# Interface mutations in a nanobody against a TfoX N-terminal domain-containing protein

The target is a TfoX N-terminal domain-containing protein from Chloroflexota.

Target sequence: MAYNQTLAERVHTILKDEGVVEKKMFGGVDYLLNGNMACGVHGENLIVRVGEERYEEILTHPLAKPFDLTGKPMTGWVEILPTGTSRDVDLAGWVRTGIAYARSLPSKK

Starting nanobody, numbered sequentially rather than by an antibody scheme: QLQLVESGGGLVQAGGSMRLSCAASRNIDSYFMGWHRQAPGKQRELVAKIYDDFIDYADSVKGRFTISRDNTKNTVYLQMNSLKVEDTAVYYCAALPYNLTLGYWGQGTQVTVSS

All structures and changes in binding described here are computed, not measured.

## CDR3 and the neighbouring face of the nanobody

The first variant carries p.Leu100Ile. In CDR3, Leu100 rests against target Trp94 and forms a backbone hydrogen bond to target Arg54. Relative to the starting design, the mutation is likely to be detrimental to binding. The variant cannot be placed reliably on the target, so it is unclear why moving the side-chain branch nearer the backbone matters. The starting design remains the current lead.

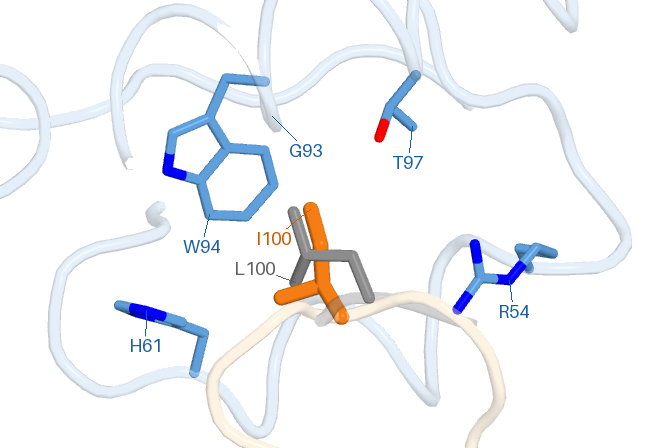
The p.Leu100Ile site, with the old side chain in gray, the new one in orange and target residues, including Arg54 and Trp94, in blue. Only one of the repeated predictions is pictured each time, with dashes for its possible hydrogen bonds; the discussion ignores those that don't recur across predictions.

In p.Gly34His + p.Leu102Lys, the residues replaced are a CDR1 glycine that grazes target Thr60 and a CDR3 leucine that lies against target Arg54. With both mutations, the complex is predicted to form much less readily. No dependable structure emerges. Histidine may crowd Thr60, but the effects of the two mutations cannot be separated.

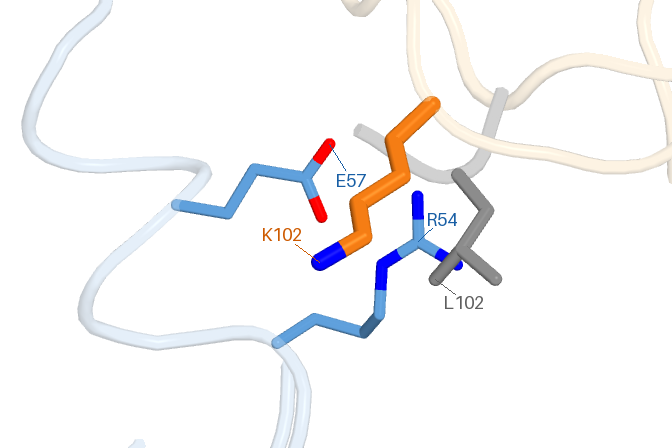
The p.Leu102Lys mutation beside target Arg54 and Glu57.

The mutation p.Gly103Arg alters a CDR3 residue whose backbone hydrogen-bonds to target Glu57. It greatly weakens predicted binding and leaves the binding geometry uncertain. Although arginine complements glutamate in charge, the close backbone approach may leave no room for a side chain.

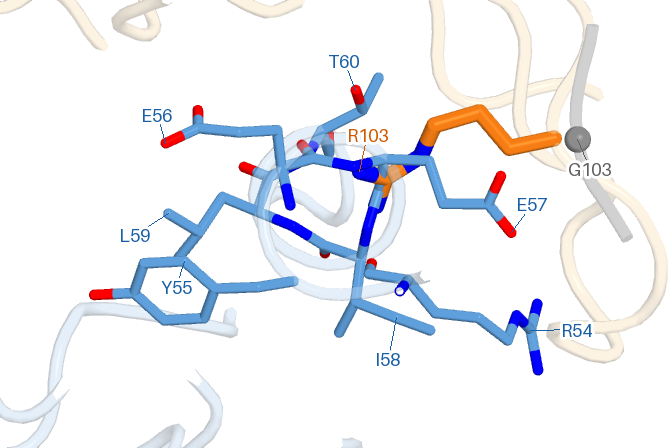
The p.Gly103Arg variant laid onto the lead's pose, near target Arg54, Glu56 and Glu57.

The pair p.Gly34Tyr + p.Lys49Ala enlarges the glycine beside target Thr60 and truncates a CDR2 lysine. Lys49 hydrogen-bonds to the target backbone at Leu59, His61 and Ala64, and contacts Thr60, His61 and Pro62. The pair is likely to be highly detrimental relative to the current lead, and yields no trustworthy arrangement. Alanine cannot replace the ammonium group as a donor to backbone carbonyls, though the bulk of tyrosine could also be responsible.

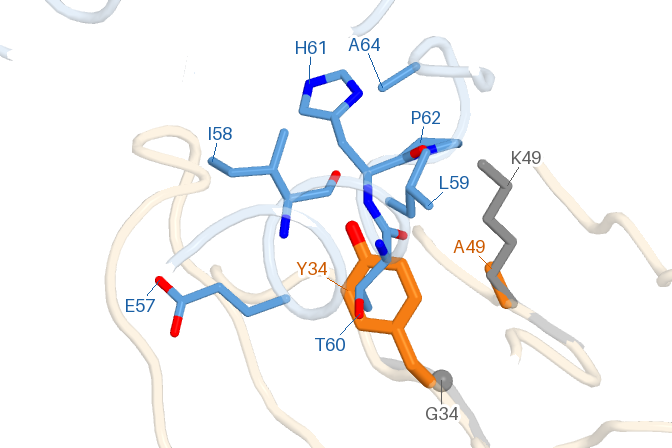
The p.Gly34Tyr + p.Lys49Ala variant superposed on the lead's pose, with target Leu59, Thr60, His61 and Ala64.

With p.Leu96Tyr, an aromatic ring replaces a CDR3 leucine nestled among target Glu57, Ile58, Thr60 and His61. The complex is expected to form far less readily. New contacts cannot be assigned, but a site that accommodates leucine is plausibly too tight for a longer, rigid side chain.

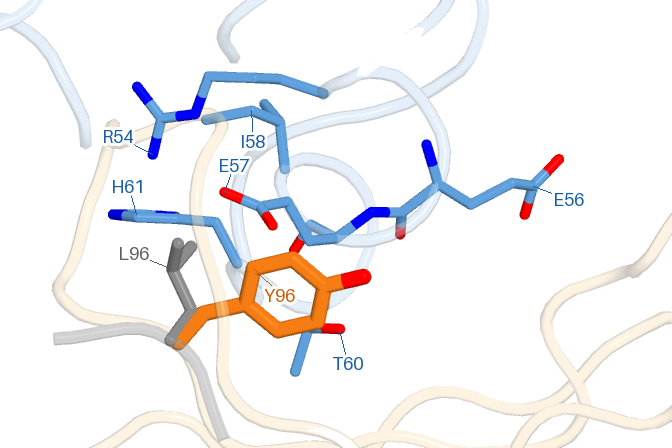
The p.Leu96Tyr variant laid onto the lead's pose, among target Glu57, Ile58, Thr60 and His61.

In CDR1, p.Phe32Gln removes a ring that covers target Thr60, His61 and Pro62. The mutation weakens computed binding, and the nanobody has no well-defined placement. A flexible, polar glutamine probably substitutes poorly for a flat surface where the target helix gives way to a loop.

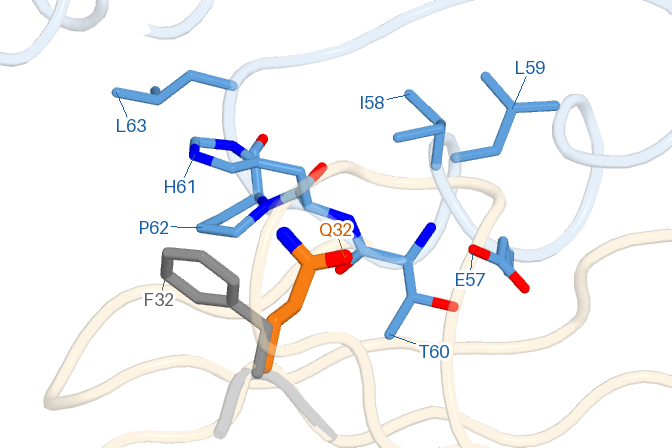
The p.Phe32Gln variant overlaid on the lead's pose, facing target Thr60, His61 and Pro62.

The mutation p.Leu102Arg replaces the CDR3 leucine that lies against target Arg54. Relative to the current lead, it is likely to benefit binding. Arg102 only brushes target Arg54 and Glu57, and nanobody Thr101 loses its backbone hydrogen bond to Arg54. Meanwhile, framework Arg44 comes against target Glu56 and forms a salt bridge with it. The gain may therefore reflect a small shift in fit, or added positive charge near an acidic helix. This variant becomes the current lead.

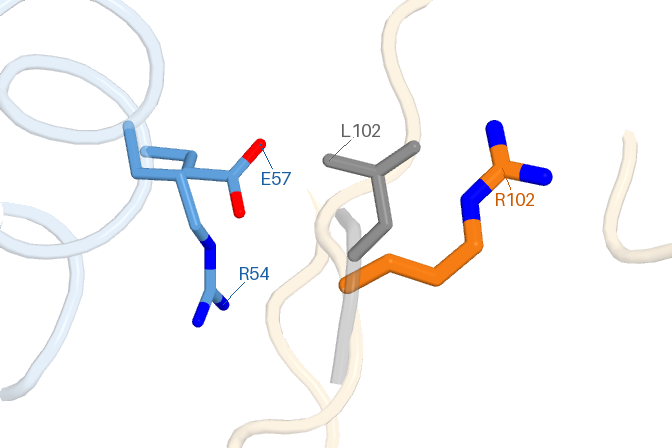
The p.Leu102Arg mutation beside target Arg54 and Glu57.

## The CDRs around target Glu57 and Pro62

On the lead now carrying Arg102, p.Gly103Thr replaces the glycine whose backbone bonds to target Glu57. The complex is predicted to form much less readily, with no reliable geometry. Threonine is far smaller than the arginine tried here, which suggests that even modest bulk is hard to accommodate.

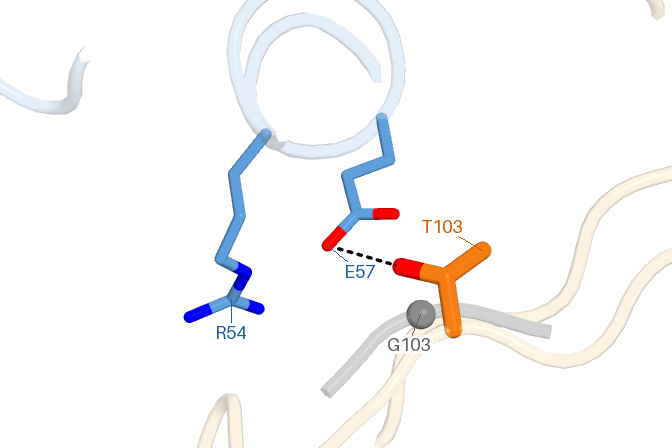
The p.Gly103Thr mutation with target Arg54 and Glu57.

The mutation p.Leu96Tyr recurs in this background, where Leu96 touches target Glu57, Ile58 and His61. It sharply weakens predicted binding, and the contacts again remain unresolved. The same result in two backgrounds supports the inference that tyrosine fits this site poorly.

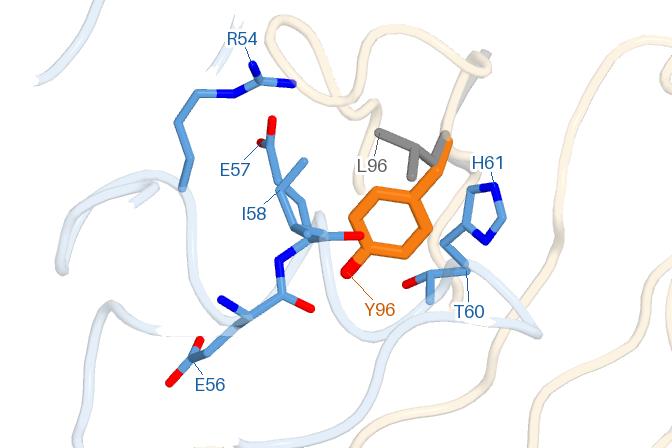
The p.Leu96Tyr variant laid onto the Arg102 lead's pose, near target Glu57, Ile58 and His61.

With p.Phe32Leu, an aliphatic side chain replaces the ring over target Thr60, His61 and Pro62. The mutation is likely to be strongly detrimental compared with the current lead. No convincing complex is obtained. Taken with the glutamine variant, this suggests that hydrophobicity alone is insufficient and that the ring's size or shape matters.

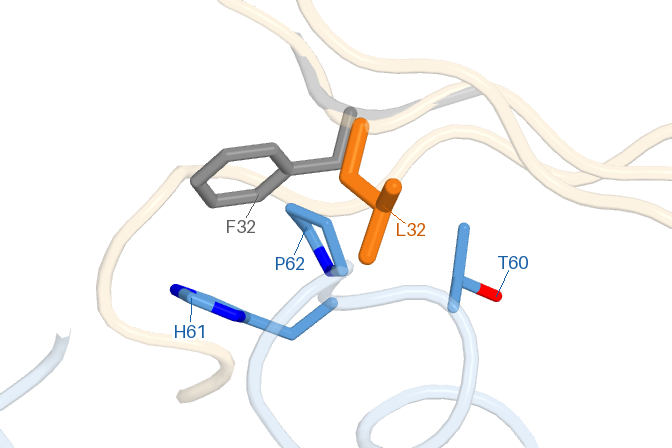
The p.Phe32Leu variant superposed on the lead's pose, with target Thr60, His61 and Pro62.

The adjacent mutation p.Met33Gly strips the side chain from a CDR1 residue in marginal contact with target Thr60. The complex is expected to form less readily, and its arrangement is uncertain. So faint a contact hardly explains the loss; methionine may instead support the local fold, which glycine would loosen.

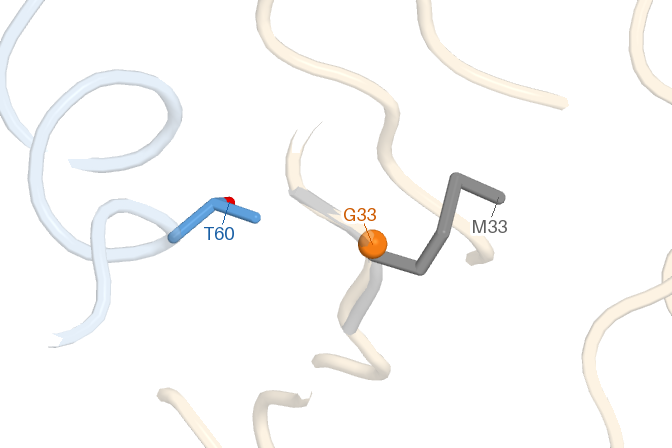
The p.Met33Gly mutation near target Thr60.

In CDR3, p.Asn99Tyr changes a residue with no persistent target contact. It greatly weakens modelled binding, and the variant cannot be positioned with confidence. The contacts offer no explanation, although asparagine often adopts turn conformations that suit tyrosine less well.

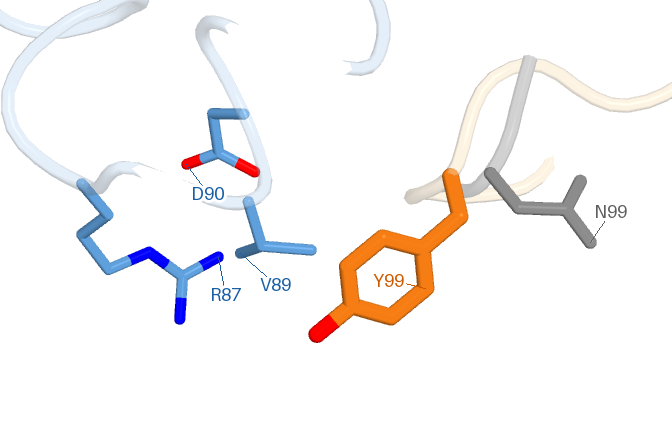
The p.Asn99Tyr mutation with target Arg87, Val89 and Asp90.

The mutation p.Gly103Asn introduces a small amide where the nanobody backbone bonds to target Glu57. Against the current lead, it is likely to be very harmful to binding, and it gives no settled structure. Arginine, threonine and asparagine all fare badly, which points to a need for glycine's small size or backbone freedom.

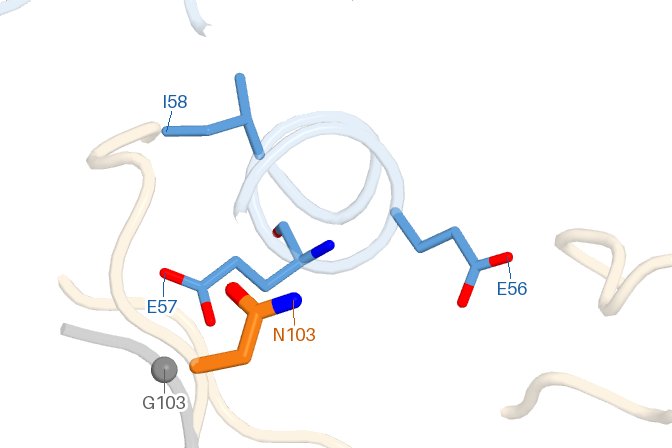
The p.Gly103Asn variant overlaid on the lead's pose, beside target Glu56, Glu57 and Ile58.

In CDR2, p.Tyr51Val shortens a residue that leans on target Pro62. With this mutation, the complex is predicted to form far less readily, and its contacts cannot be established. Aromatic rings often pair favourably with proline, and valine may lack the reach and flat face to do likewise.

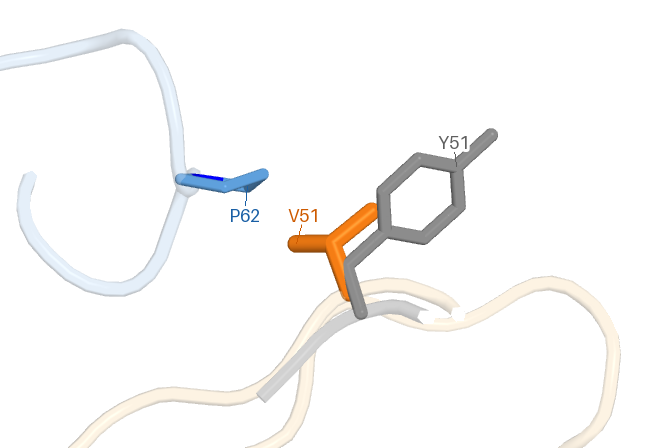
The p.Tyr51Val variant laid onto the lead's pose, next to target Pro62.

## The interface rim and the surroundings of target Thr60

The variant p.Asp52Lys + p.Leu100Ile reverses the charge of a CDR2 residue with no stable target contact and replaces the leucine that meets target Trp94 and Arg54. The pair greatly strengthens predicted binding, and both mutations join Arg102 in the current lead.

Lys52 makes no lasting contact either, while Ile100 keeps the Trp94 contact and the backbone bond to Arg54. Nanobody His36 and the backbone of nanobody Leu46 gain hydrogen bonds to target Glu56. The Arg44 salt bridge is lost, as is the contact of Tyr51 with target Pro62. A modest repositioning around Glu56 may underlie the gain. Although p.Leu100Ile alone is unfavourable in the starting design, that background lacks Arg102, so neither mutation can be given sole credit.

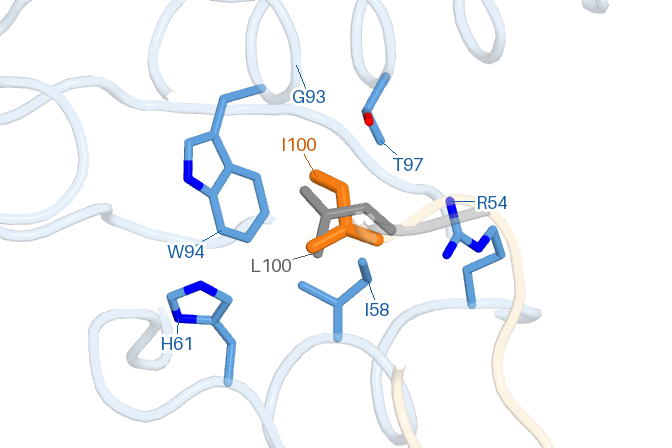
The p.Leu100Ile mutation among target Arg54, Ile58, Trp94 and Thr97.

In p.Ala94Asn + p.Ile100Asn, two CDR3 residues become polar. Nanobody Ala94 skims target Thr60, while Ile100 contacts target Trp94 and bonds through its backbone to target Arg54. The pair is likely to be detrimental relative to the current lead. Yet Asn94 touches target Glu57 and hydrogen-bonds to Thr60, Asn100 retains the contacts of isoleucine, and nanobody Tyr51 and Leu96 regain target Pro62 and Thr60, respectively. These contacts do not account for the loss. Removing water from the amides may cost more than their interactions return.

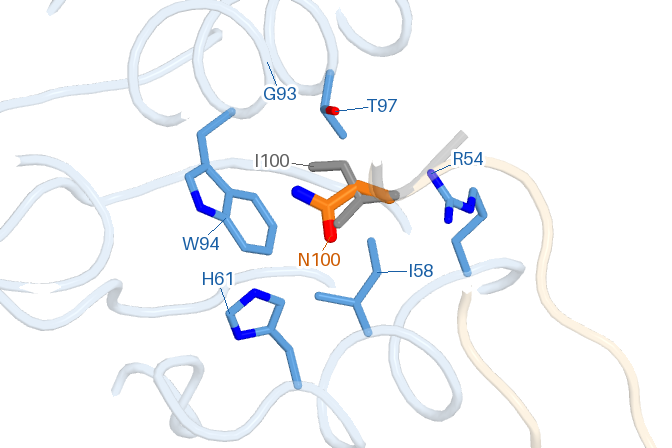
The p.Ile100Asn mutation with target Arg54, Ile58 and Trp94.

The single mutation p.Ala94Tyr enlarges the same alanine at the edge of target Thr60. The complex is expected to form much less readily, and no credible placement is found. Tyrosine probably needs more space than is available between the two proteins.

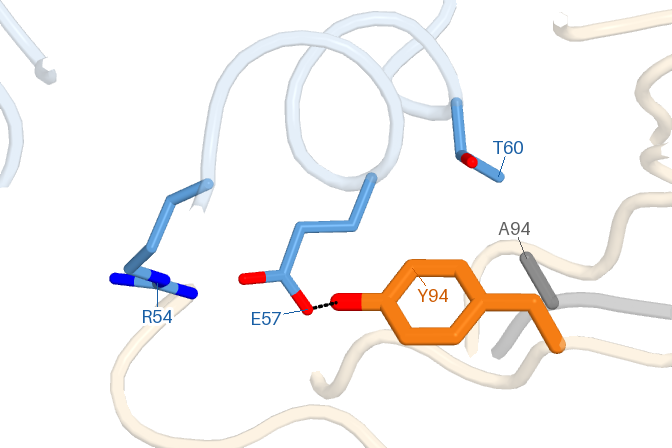
The p.Ala94Tyr mutation near target Arg54, Glu57 and Thr60.

In CDR3, p.Tyr98Glu replaces a tyrosine in glancing contact with target Arg87 and Asp90. It strengthens computed binding and is carried into the current lead. Glu98 has no consistent target contact, but nanobody Tyr51 returns to target Pro62. The benefit may be indirect, arising through loop positioning or longer-range electrostatics.

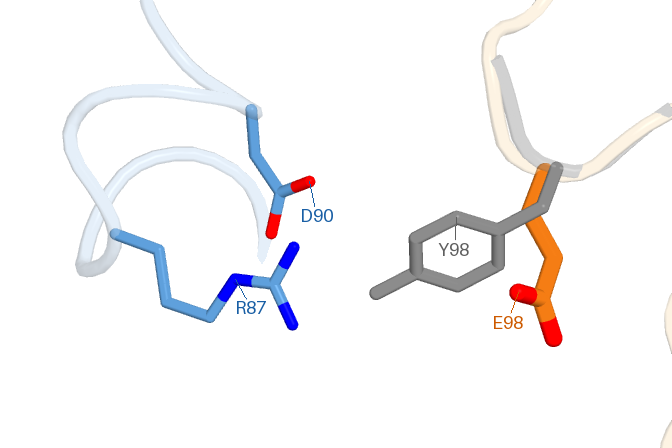
The p.Tyr98Glu mutation with target Arg87 and Asp90.

The pair p.Phe32Val + p.Tyr51Trp shrinks the residue covering target Thr60, His61 and Pro62 and enlarges its neighbour on Pro62. Relative to the current lead, it is likely to be severely detrimental, and the binding geometry is undetermined. Loss of the Phe32 ring would fit the other variants at that position, but tryptophan's contribution is not isolated.

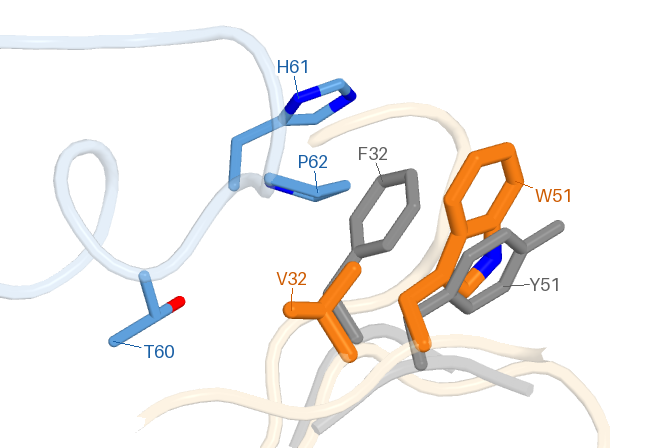
The p.Phe32Val + p.Tyr51Trp mutations beside target Thr60, His61 and Pro62.

## The interface as a whole

The highest-ranked design carries p.Asp52Lys + p.Tyr98Glu + p.Leu100Ile + p.Leu102Arg. Its predicted binding is far better than that of the starting nanobody, and its interface is modelled with confidence.

Final sequence: QLQLVESGGGLVQAGGSMRLSCAASRNIDSYFMGWHRQAPGKQRELVAKIYKDFIDYADSVKGRFTISRDNTKNTVYLQMNSLKVEDTAVYYCAALPENITRGYWGQGTQVTVSS

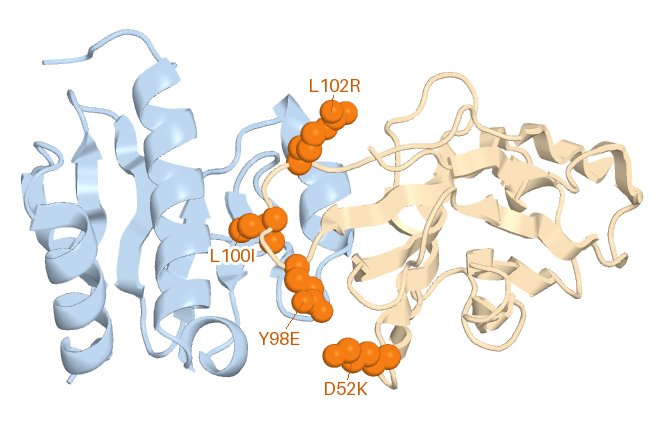
The whole final complex, with the target in pale blue, the nanobody in pale orange and side chains that differ from the start as orange spheres.

The predictions favour a binder that grips the target helix from Arg54 to Thr60 and the loop that follows it. At the loop, nanobody Phe32, Tyr51 and Phe54 present aromatic rings to target Pro62, while Lys49 donates hydrogen bonds to the target backbone. Along the helix, framework His36 bonds to target Glu56 and Thr60, framework Trp105 covers target Glu56 and Glu57, and Gly103 brings the CDR3 backbone up to Glu57. Aliphatic side chains complete the surface, with Leu96 against target Ile58 and His61, and Ile100 against target Trp94. The roles of His36, Phe54 and Trp105 rest on modelled contacts alone, and Lys49 is only mutated as part of a pair.

The predictions disfavour a side chain at nanobody position 103, tyrosine at 94, 96 or 99, removal of the ring at 32 or 51, and glycine at 33. Bulk at 34 is also suspect, though it appears only in double mutants. Extra polar contacts bring no assured benefit. What the predictions favour is a conserved core of aromatic, aliphatic and backbone interactions, with charge varied at peripheral positions such as 52, 98 and 102, whose side chains make little or no contact with the target.